A tyrosine on a strand of the target, an FtsH ternary system domain-containing protein, does double duty at this site. Its backbone pairs with a strand of the starting design, a 64-residue minibinder, while the binder's helix rests against it and runs on across the neighboring target helices. All structures and outcomes here are computed predictions, not measurements, and real binding may differ.

Target sequence: MSQLYHIQLKASVSETYDLSDKTVHQLDLTEILPEDEMKDILKGRLQERGYEEKEPGIWSKQQEGGVEVNINLENMELTAHIKEEKELETEVAVRGSGYSRENARNEARNQLSHAQDSAKEKLDAEGQKLQRQLTKQLEEGEQERLREVNEILQEVYAESLKRRAGQLGEIMEIHESKEQGQYELTIHVTQ

Starting binder: GKRSIRLPIKVNEPNPDDPRLPEIARRYLAMLAKAFLDGDEKKYEELIEEAYKKYGITAEVIEE

The two are predicted to dock like this:
């Protein structure tokens, strides 16, 4: 007498994804004073803005949203790096049949293996979606990061020009103004 | 005698949407100020021509 057996198997599929992205921008530091002196001014201004020297010549600051901002003074590169570790999990269930318990179990195990492979592919696709969201978040902050660094560089230039002007004589006035499309600097020096 | 540097830099609108022009204009302002303070008239004139030719940026120095 033949009897049809049914076996149901369940499993969890879990994957950990290390998501990251970065941007790199080349900065230009115009030599108004000798390079070493200007870099010393830059270090001071970076420290005032919350940067810390993480490694020799690499100044770092943590920004909102898990973004680490690095300025490498050796090659004058600005790097913004975002990282997130994400664990994704799903559950699969399959059913096998056969005219013996062993056959039903073997069918269910084969189906479970295929279901687990398919589930992993779906988790990988979800990880890729999260990666794109991370990249978009990094990109949304780019203009503000560039604005901050450019403000720092402008402060370095202003201090450098002040020192250069002081070498020429007594500084009577320094005035800077900024409007859309127009930038003005006035330095009065008495010789 | 007193000397003053006023470097009004204007961006010509051949690329009004270029997000890098404010940064570039500030860099030229610093370079022009340095050249003026050094008395390097040749370098100053070269920078004005370069800024205009490459980016449409104009600059002038006002003495009082």
């Amino acid at each position: 007498m033949s009897q049809l057996y049914h076996i149901q198997l369940k499993a969890s599929v879990s994957e950990t994804y290390d998501l990251s992205d970065k941007t790199v921008h080349q900065l230009d530091l115009t030599e108004i004073l000798p390079e070493d002196e200007m870099k010393d001014i830059l270090k001071g201004r970076l420290q005032e803005r919350g940067y810390e020297e993480k490694e020799p010549g690499i100044w770092s600051k943590q920004q909102e949203g898990g973004v680490e901002v690095n300025i490498n003074l050796e090659n004058m590169e600005l790097t913004a790096h975002i990282k997130e570790e994400k664990e994704l999990e799903t559950e699969v269930a399959v059913r096998g049949s056969g005219y013996s318990r062993e056959n039903a179990r073997n069918e269910a195990r084969n189906q479970l293996s295929h279901a687990q492979d398919s589930a992993k592919e779906k988790l990988d696709a979800e990880g890729q979606k999260l990666q794109r969201q991370l990249t978009k978040q990094l990109e949304e902050g780019e203009q503000e990061r560039l604005r901050e660094v450019n403000e720092i560089l402008q402060e370095v230039y202003a201090e450098s020009l002040k020192r250069r002007a002081g070498q020429l004589g007594e500084i009577m006035e320094i005035h800077e103004s900024k409007e859309q499309g127009q930038y003005e600097l006035t330095i009065h020096v008495t010789q | 005698g007193k000397r003053s540097i006023r470097l009004p830099i204007k961006v010509n609108e051949p690329n009004p949407d270029d997000p890098r022009l404010p940064e570039i204009a500030r860099r030229y302002l610093a370079m022009l100020a340095k050249a003026f303070l050094d008395g390097d008239e040749k370098k100053y004139e070269e920078l004005i021509e370069e800024a205009y030719k490459k980016y449409g940026i104009t600059a002038e120095v006002i003495e009082e």

That tyrosine is the target's Tyr183. Each mutant is made from the best design so far, the incumbent, and compared with it. Changes carry forward only when a mutant becomes the incumbent.

The first mutant puts phenylalanine in place of Ala33, a binder helix residue lying against target Leu161. As for this change, the binder ends up with worse predicted binding. No reliable pose emerges, so the cause is uncertain, but the ring may be too bulky for the space.

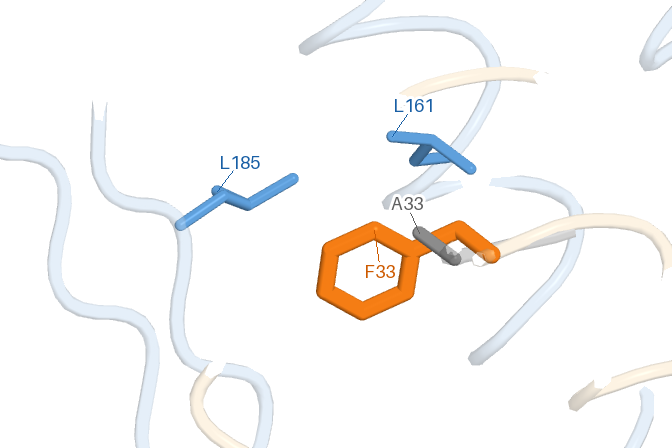
Phenylalanine (new, orange) in place of binder Ala33 (old, gray), with target Leu161 and Leu185 in blue. In every panel, a dashed line is a polar contact in that particular model; the text goes by what most predictions agree on, which may be fewer bonds.

Next come leucine in place of Ile9, whose backbone pairs with target Tyr183, and leucine in place of Ala33, beside target Leu161. For predicted binding, the pair is neutral. Leu33 still touches Leu161, but the pose shifts: the binder's strand slips by two residues, pairing position 9 with target Leu185. Backbone hydrogen bonds need no particular side chain, which may let either alignment serve.

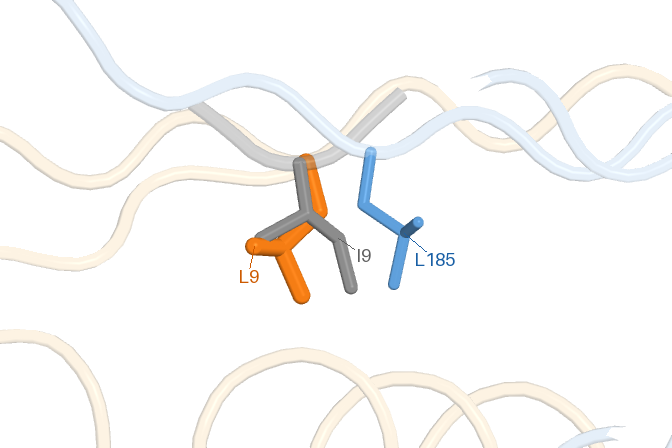
Leucine in place of binder Ile9, with target Leu185 and the old binder overlaid on the new pose.

Methionine in place of Ala33, again at target Leu161, comes with lysine in place of Leu37, which meets target Ala165 and Leu168 a helical turn later. Note on this pair: predicted binding goes down sharply. The binder cannot be placed with confidence. Crowding at 33 or a charge in the nonpolar contact at 37 could each be responsible.

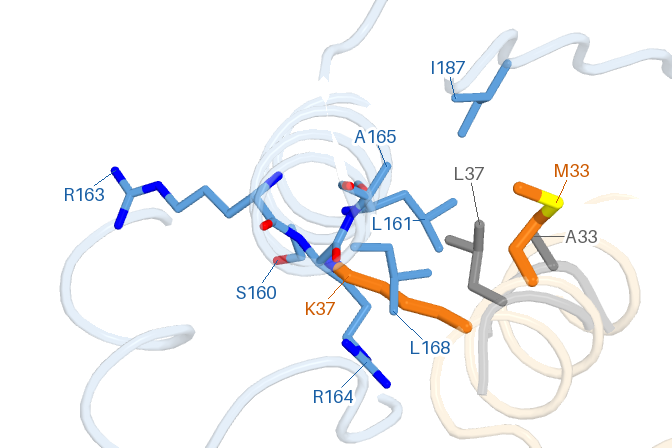
Methionine and lysine in place of binder Ala33 and Leu37, overlaid on the earlier pose near target Leu161, Arg164, Ala165 and Leu168.

Tryptophan in place of Leu29 enlarges a helix residue that leans on target Tyr183 and Leu185. Applied to this binder, it yields a design predicted to match the incumbent. The ring touches target Leu161 and Leu185, while binder Ala25 and Arg26 also leave Tyr183, so gains and losses may cancel.

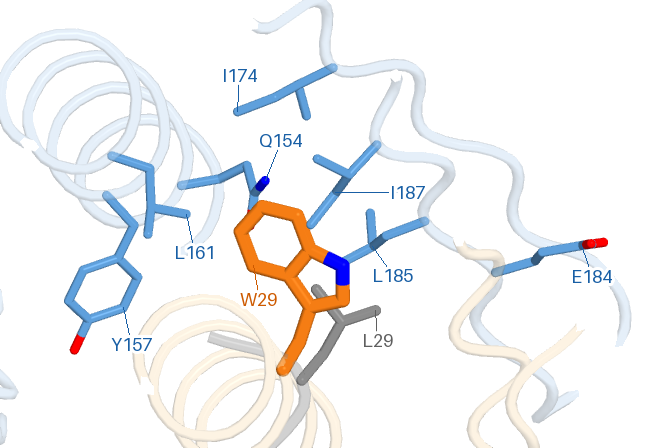
Tryptophan in place of binder Leu29, with target Tyr157, Leu161, Leu185 and Ile187.

Isoleucine in place of Arg27 alters a helix residue that lies against target Asp28 and forms a salt bridge with it. With this change, the binder is expected to end up binding worse. There is no trustworthy pose to inspect, though losing the charge pair is a plausible cause.

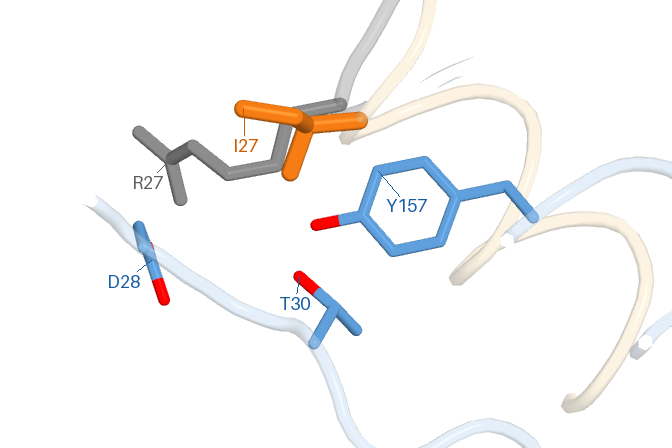
Isoleucine in place of binder Arg27, overlaid on the earlier pose beside target Asp28, Thr30 and Tyr157.

Lysine in place of Arg27 varies the same partner of target Asp28. For binding to the target, it is predicted to be neutral. Lysine keeps the salt bridge, suggesting that the positive charge matters more than arginine's exact shape.

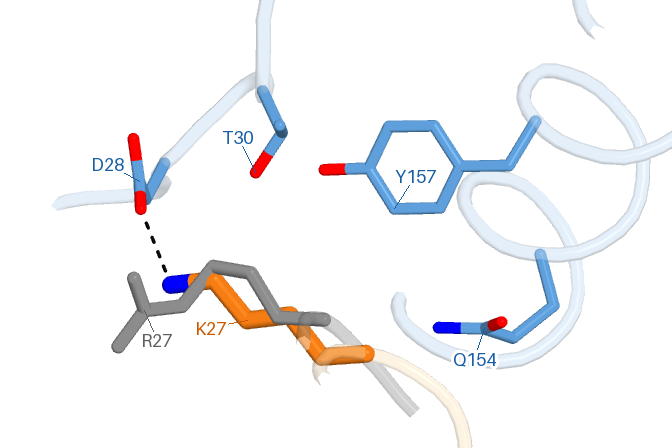
Lysine in place of binder Arg27, with target Asp28, Thr30, Gln154 and Tyr157.

Valine in place of Arg27 sets a small, branched side chain opposite target Asp28. Here modelled binding goes down, and the pose is uncertain. Like isoleucine, valine cannot pair with a carboxylate, which supports the case for charge.

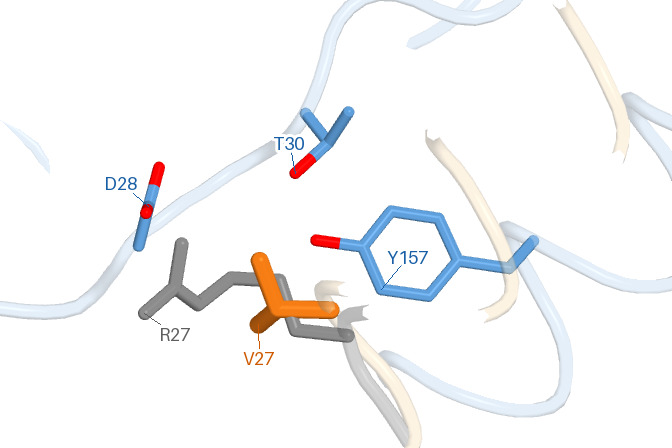
Valine in place of binder Arg27, overlaid on the earlier pose beside target Asp28, Thr30 and Tyr157.

Glutamate in place of Leu37 changes the helix's contact with target Ala165 and Leu168. It yields a far looser binder in the prediction, with no dependable pose. Although target Arg164 is nearby, a charge probably pays too much for shedding water against this nonpolar patch.

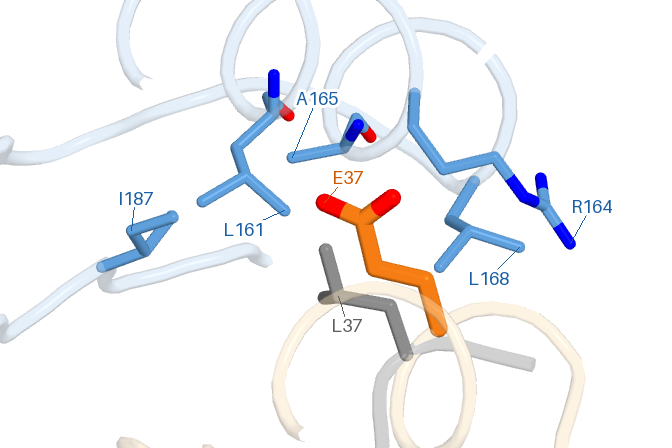
Glutamate in place of binder Leu37, overlaid on the earlier pose near target Arg164, Ala165 and Leu168.

Threonine in place of Arg26 shortens a helix residue that touches target Gln154 and Tyr183 and sits near the like charge of target Lys178. As for threonine, the binder ends up with far better predicted binding, and this mutant becomes the incumbent. Thr26 hydrogen bonds to target Asn150 and Gln154 and nestles against Tyr157, while binder Pro19 reaches target Leu146. Relief of repulsion and a well-placed hydroxyl probably both contribute.

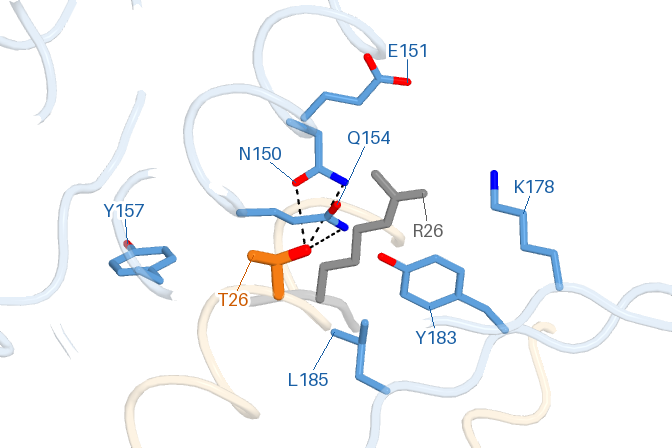
Threonine in place of binder Arg26, with target Asn150, Gln154, Tyr157, Lys178 and Tyr183.

Methionine in place of Thr26, the partner of target Asn150 and Gln154, is combined with histidine in place of Leu37, which now touches target Ala165 and Met172. For computed binding, the combination is severely detrimental. Met26 spreads over target Gln154, Tyr157, Ala158 and Leu185 without the hydrogen bonds, and His37 meets target Leu168. Either the lost bonds or the more polar residue at 37 could be at fault.

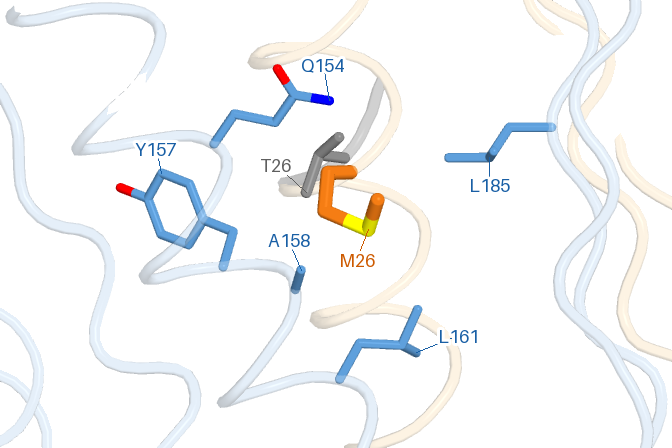
Methionine in place of binder Thr26, with target Gln154, Tyr157, Ala158 and Leu185 and the old binder overlaid on the new pose.

Isoleucine in place of Glu23 changes a residue early in the helix that rests on target Leu153. Note on this change: predicted binding goes up, making a new incumbent. Ile23 contacts target Leu146, Val149 and Asn150, and binder Arg20 now touches target His25. This largely nonpolar helix face likely suits a hydrocarbon better than a carboxylate.

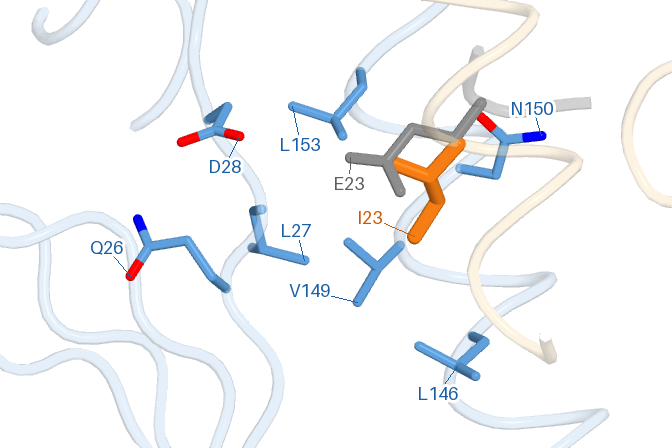
Isoleucine in place of binder Glu23, with target Leu146, Val149, Asn150 and Leu153.

Isoleucine in place of Thr26 puts another beta-branched residue where threonine bonds to target Asn150 and Gln154. Applied to this binder, it yields looser predicted binding. Ile26 touches target Gln154, Tyr157 and Tyr183, but that packing apparently cannot make up for the hydroxyl's hydrogen bonds.

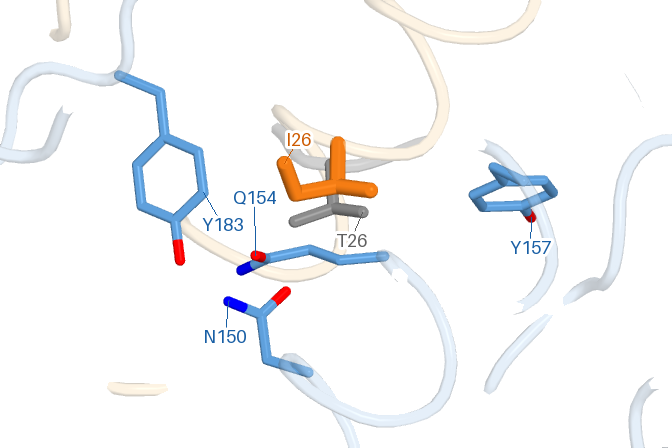
Isoleucine in place of binder Thr26, with target Asn150, Gln154, Tyr157 and Tyr183.

Alanine in place of Leu7 trims a strand residue whose backbone pairs with target Leu185. The binder ends up, by prediction, binding about as well as before. The backbone bond survives, so the leucine side chain seems dispensable in this pose.

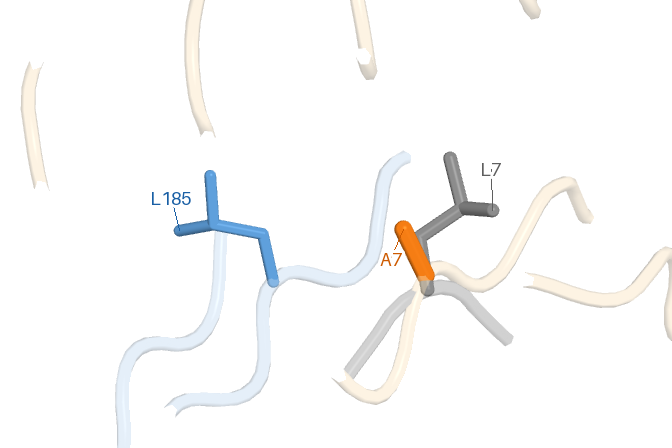
Alanine in place of binder Leu7, with target Leu185.

Also on the strand, isoleucine in place of Arg3 accompanies glutamine in place of Ile5. Arg3 has a salt bridge to target Glu170 and a backbone bond to Val189, while Ile5 pairs with and lies against target Ile187. For modelled binding, the changes are neutral. Yet Ile3 makes no lasting contact, Gln5 only grazes Ile187, and binder positions 7 and 9 lose their backbone bonds to Leu185 and Tyr183. The contacts do not explain this tolerance.

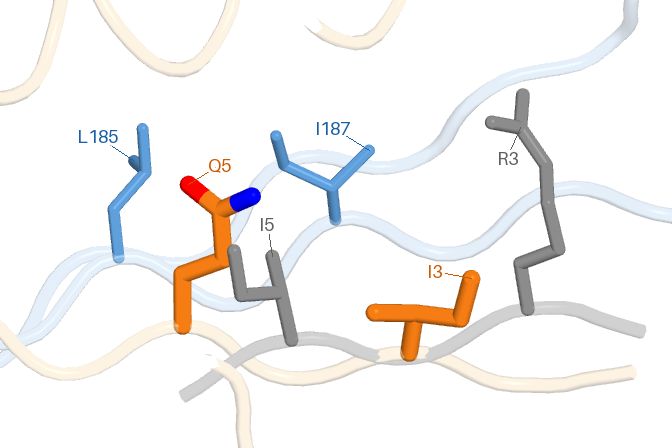
Isoleucine and glutamine in place of binder Arg3 and Ile5, with target Leu185 and Ile187 and the old binder overlaid on the new pose.

Leucine in place of Asp38 replaces a helix residue salt-bridged to target Arg164. Predicted binding stays put. Leu38 merely brushes target Arg164 and Leu168, so this bridge seems to contribute little, perhaps because water competes for it at the interface's edge.

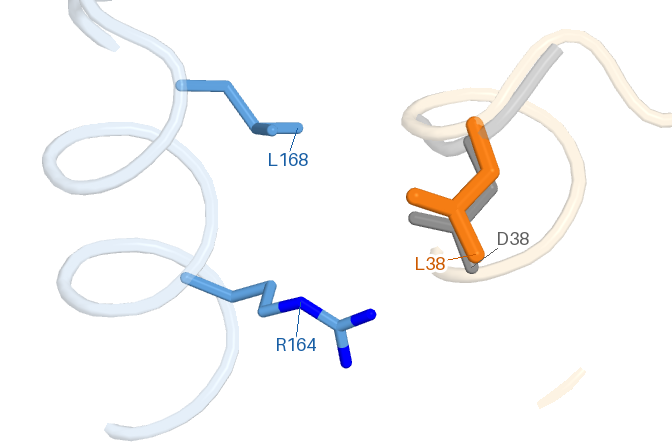
Leucine in place of binder Asp38, with target Arg164 and Leu168.

Leucine in place of Thr26 returns to the contact with target Asn150, Gln154 and Tyr157. It is predicted to yield a much looser binder. Leu26 lies against target Leu153, Gln154 and Tyr157 without hydrogen bonding, and binder Leu29 parts from target Tyr183. Again, a larger nonpolar group seems a poor trade for a small hydroxyl-bearing one.

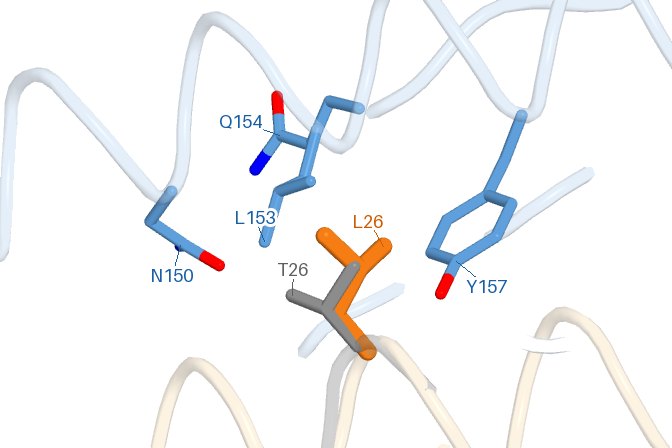
Leucine in place of binder Thr26, with target Asn150, Leu153, Gln154 and Tyr157.

Serine in place of Arg3, the partner of target Glu170 and Val189, comes with alanine in place of Ile9, which pairs with target Tyr183. As for these changes, expected binding ends up about where it was. The salt bridge goes but the backbone bonds remain, suggesting that neither side chain is essential.

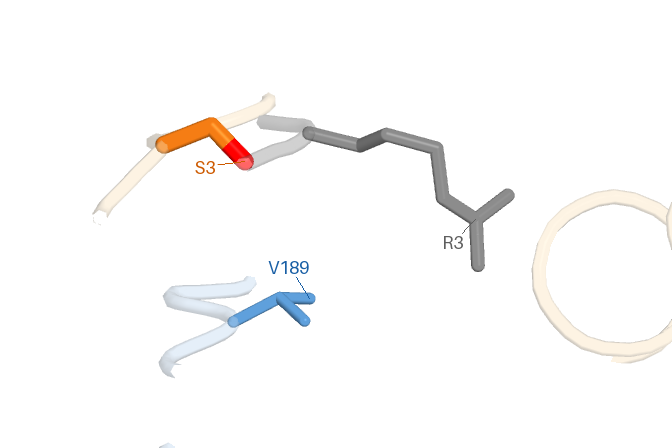
Serine in place of binder Arg3, with target Val189 and the old binder overlaid on the new pose.

Valine in place of Leu7, backbone-bonded to target Leu185, is joined by arginine in place of Pro8, which touches target Glu184. For predicted binding, the pair is beneficial, and the mutant becomes the incumbent. Arg8 forms a salt bridge with Glu184, and the strand shifts by two residues, so that Val7 pairs with and rests on target Ile187 and binder Arg3 pairs with target Gln191. The new charge pair, valine's liking for strands and the removal of proline might all help, but neither change can be credited alone.

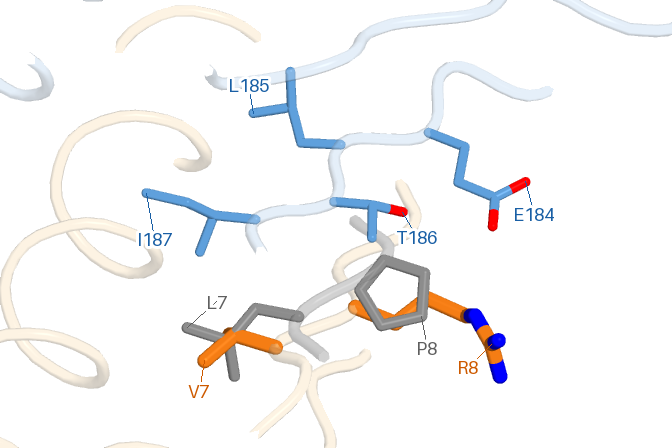
Valine and arginine in place of binder Leu7 and Pro8, with target Glu184 through Ile187 and the old binder overlaid on the new pose.

This mutant is the best design overall. It carries Val7, Arg8, Ile23 and Thr26, has a confidently modelled interface, and is predicted to bind far better than the start.

Final binder: GKRSIRVRIKVNEPNPDDPRLPIIATRYLAMLAKAFLDGDEKKYEELIEEAYKKYGITAEVIEE

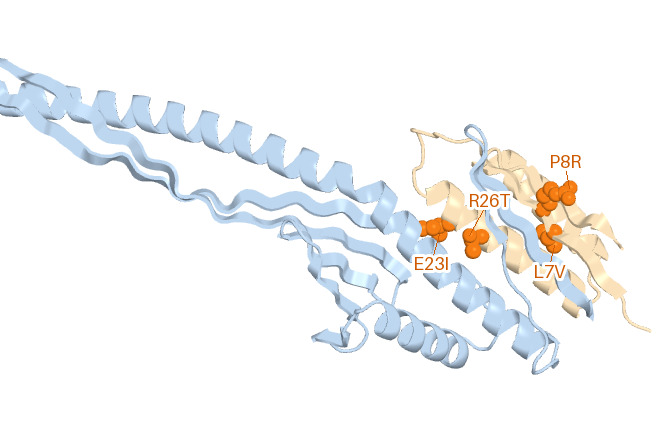
The final complex, with the target pale blue, the binder pale orange and the side chains that differ from the start as orange spheres.

The predictions favor a binder that lays one strand along the target's stretch from Tyr183 to Gln191 and sets a helix against the adjoining helices. The strand appears to work mainly through its backbone and tolerates varied side chains at binder positions 3, 5, 7 and 9. It does best with Val7 and Arg8 together, facing target Ile187 and Glu184.

The binder's helix is more selective. The predictions favor threonine at 26 for hydrogen bonds to target Asn150 and Gln154, a nonpolar isoleucine at 23 near target Leu146, and arginine or lysine at 27 near target Asp28, although the final pose shows contact there without the salt bridge. They also favor keeping alanine at 33 against target Leu161 and leucine at 37 against target Ala165, while 29 accepts tryptophan and 38 accepts leucine without gain. They argue against arginine or larger nonpolar residues at 26, branched hydrocarbons at 27, phenylalanine at 33 and a charge, most clearly a negative one, at 37.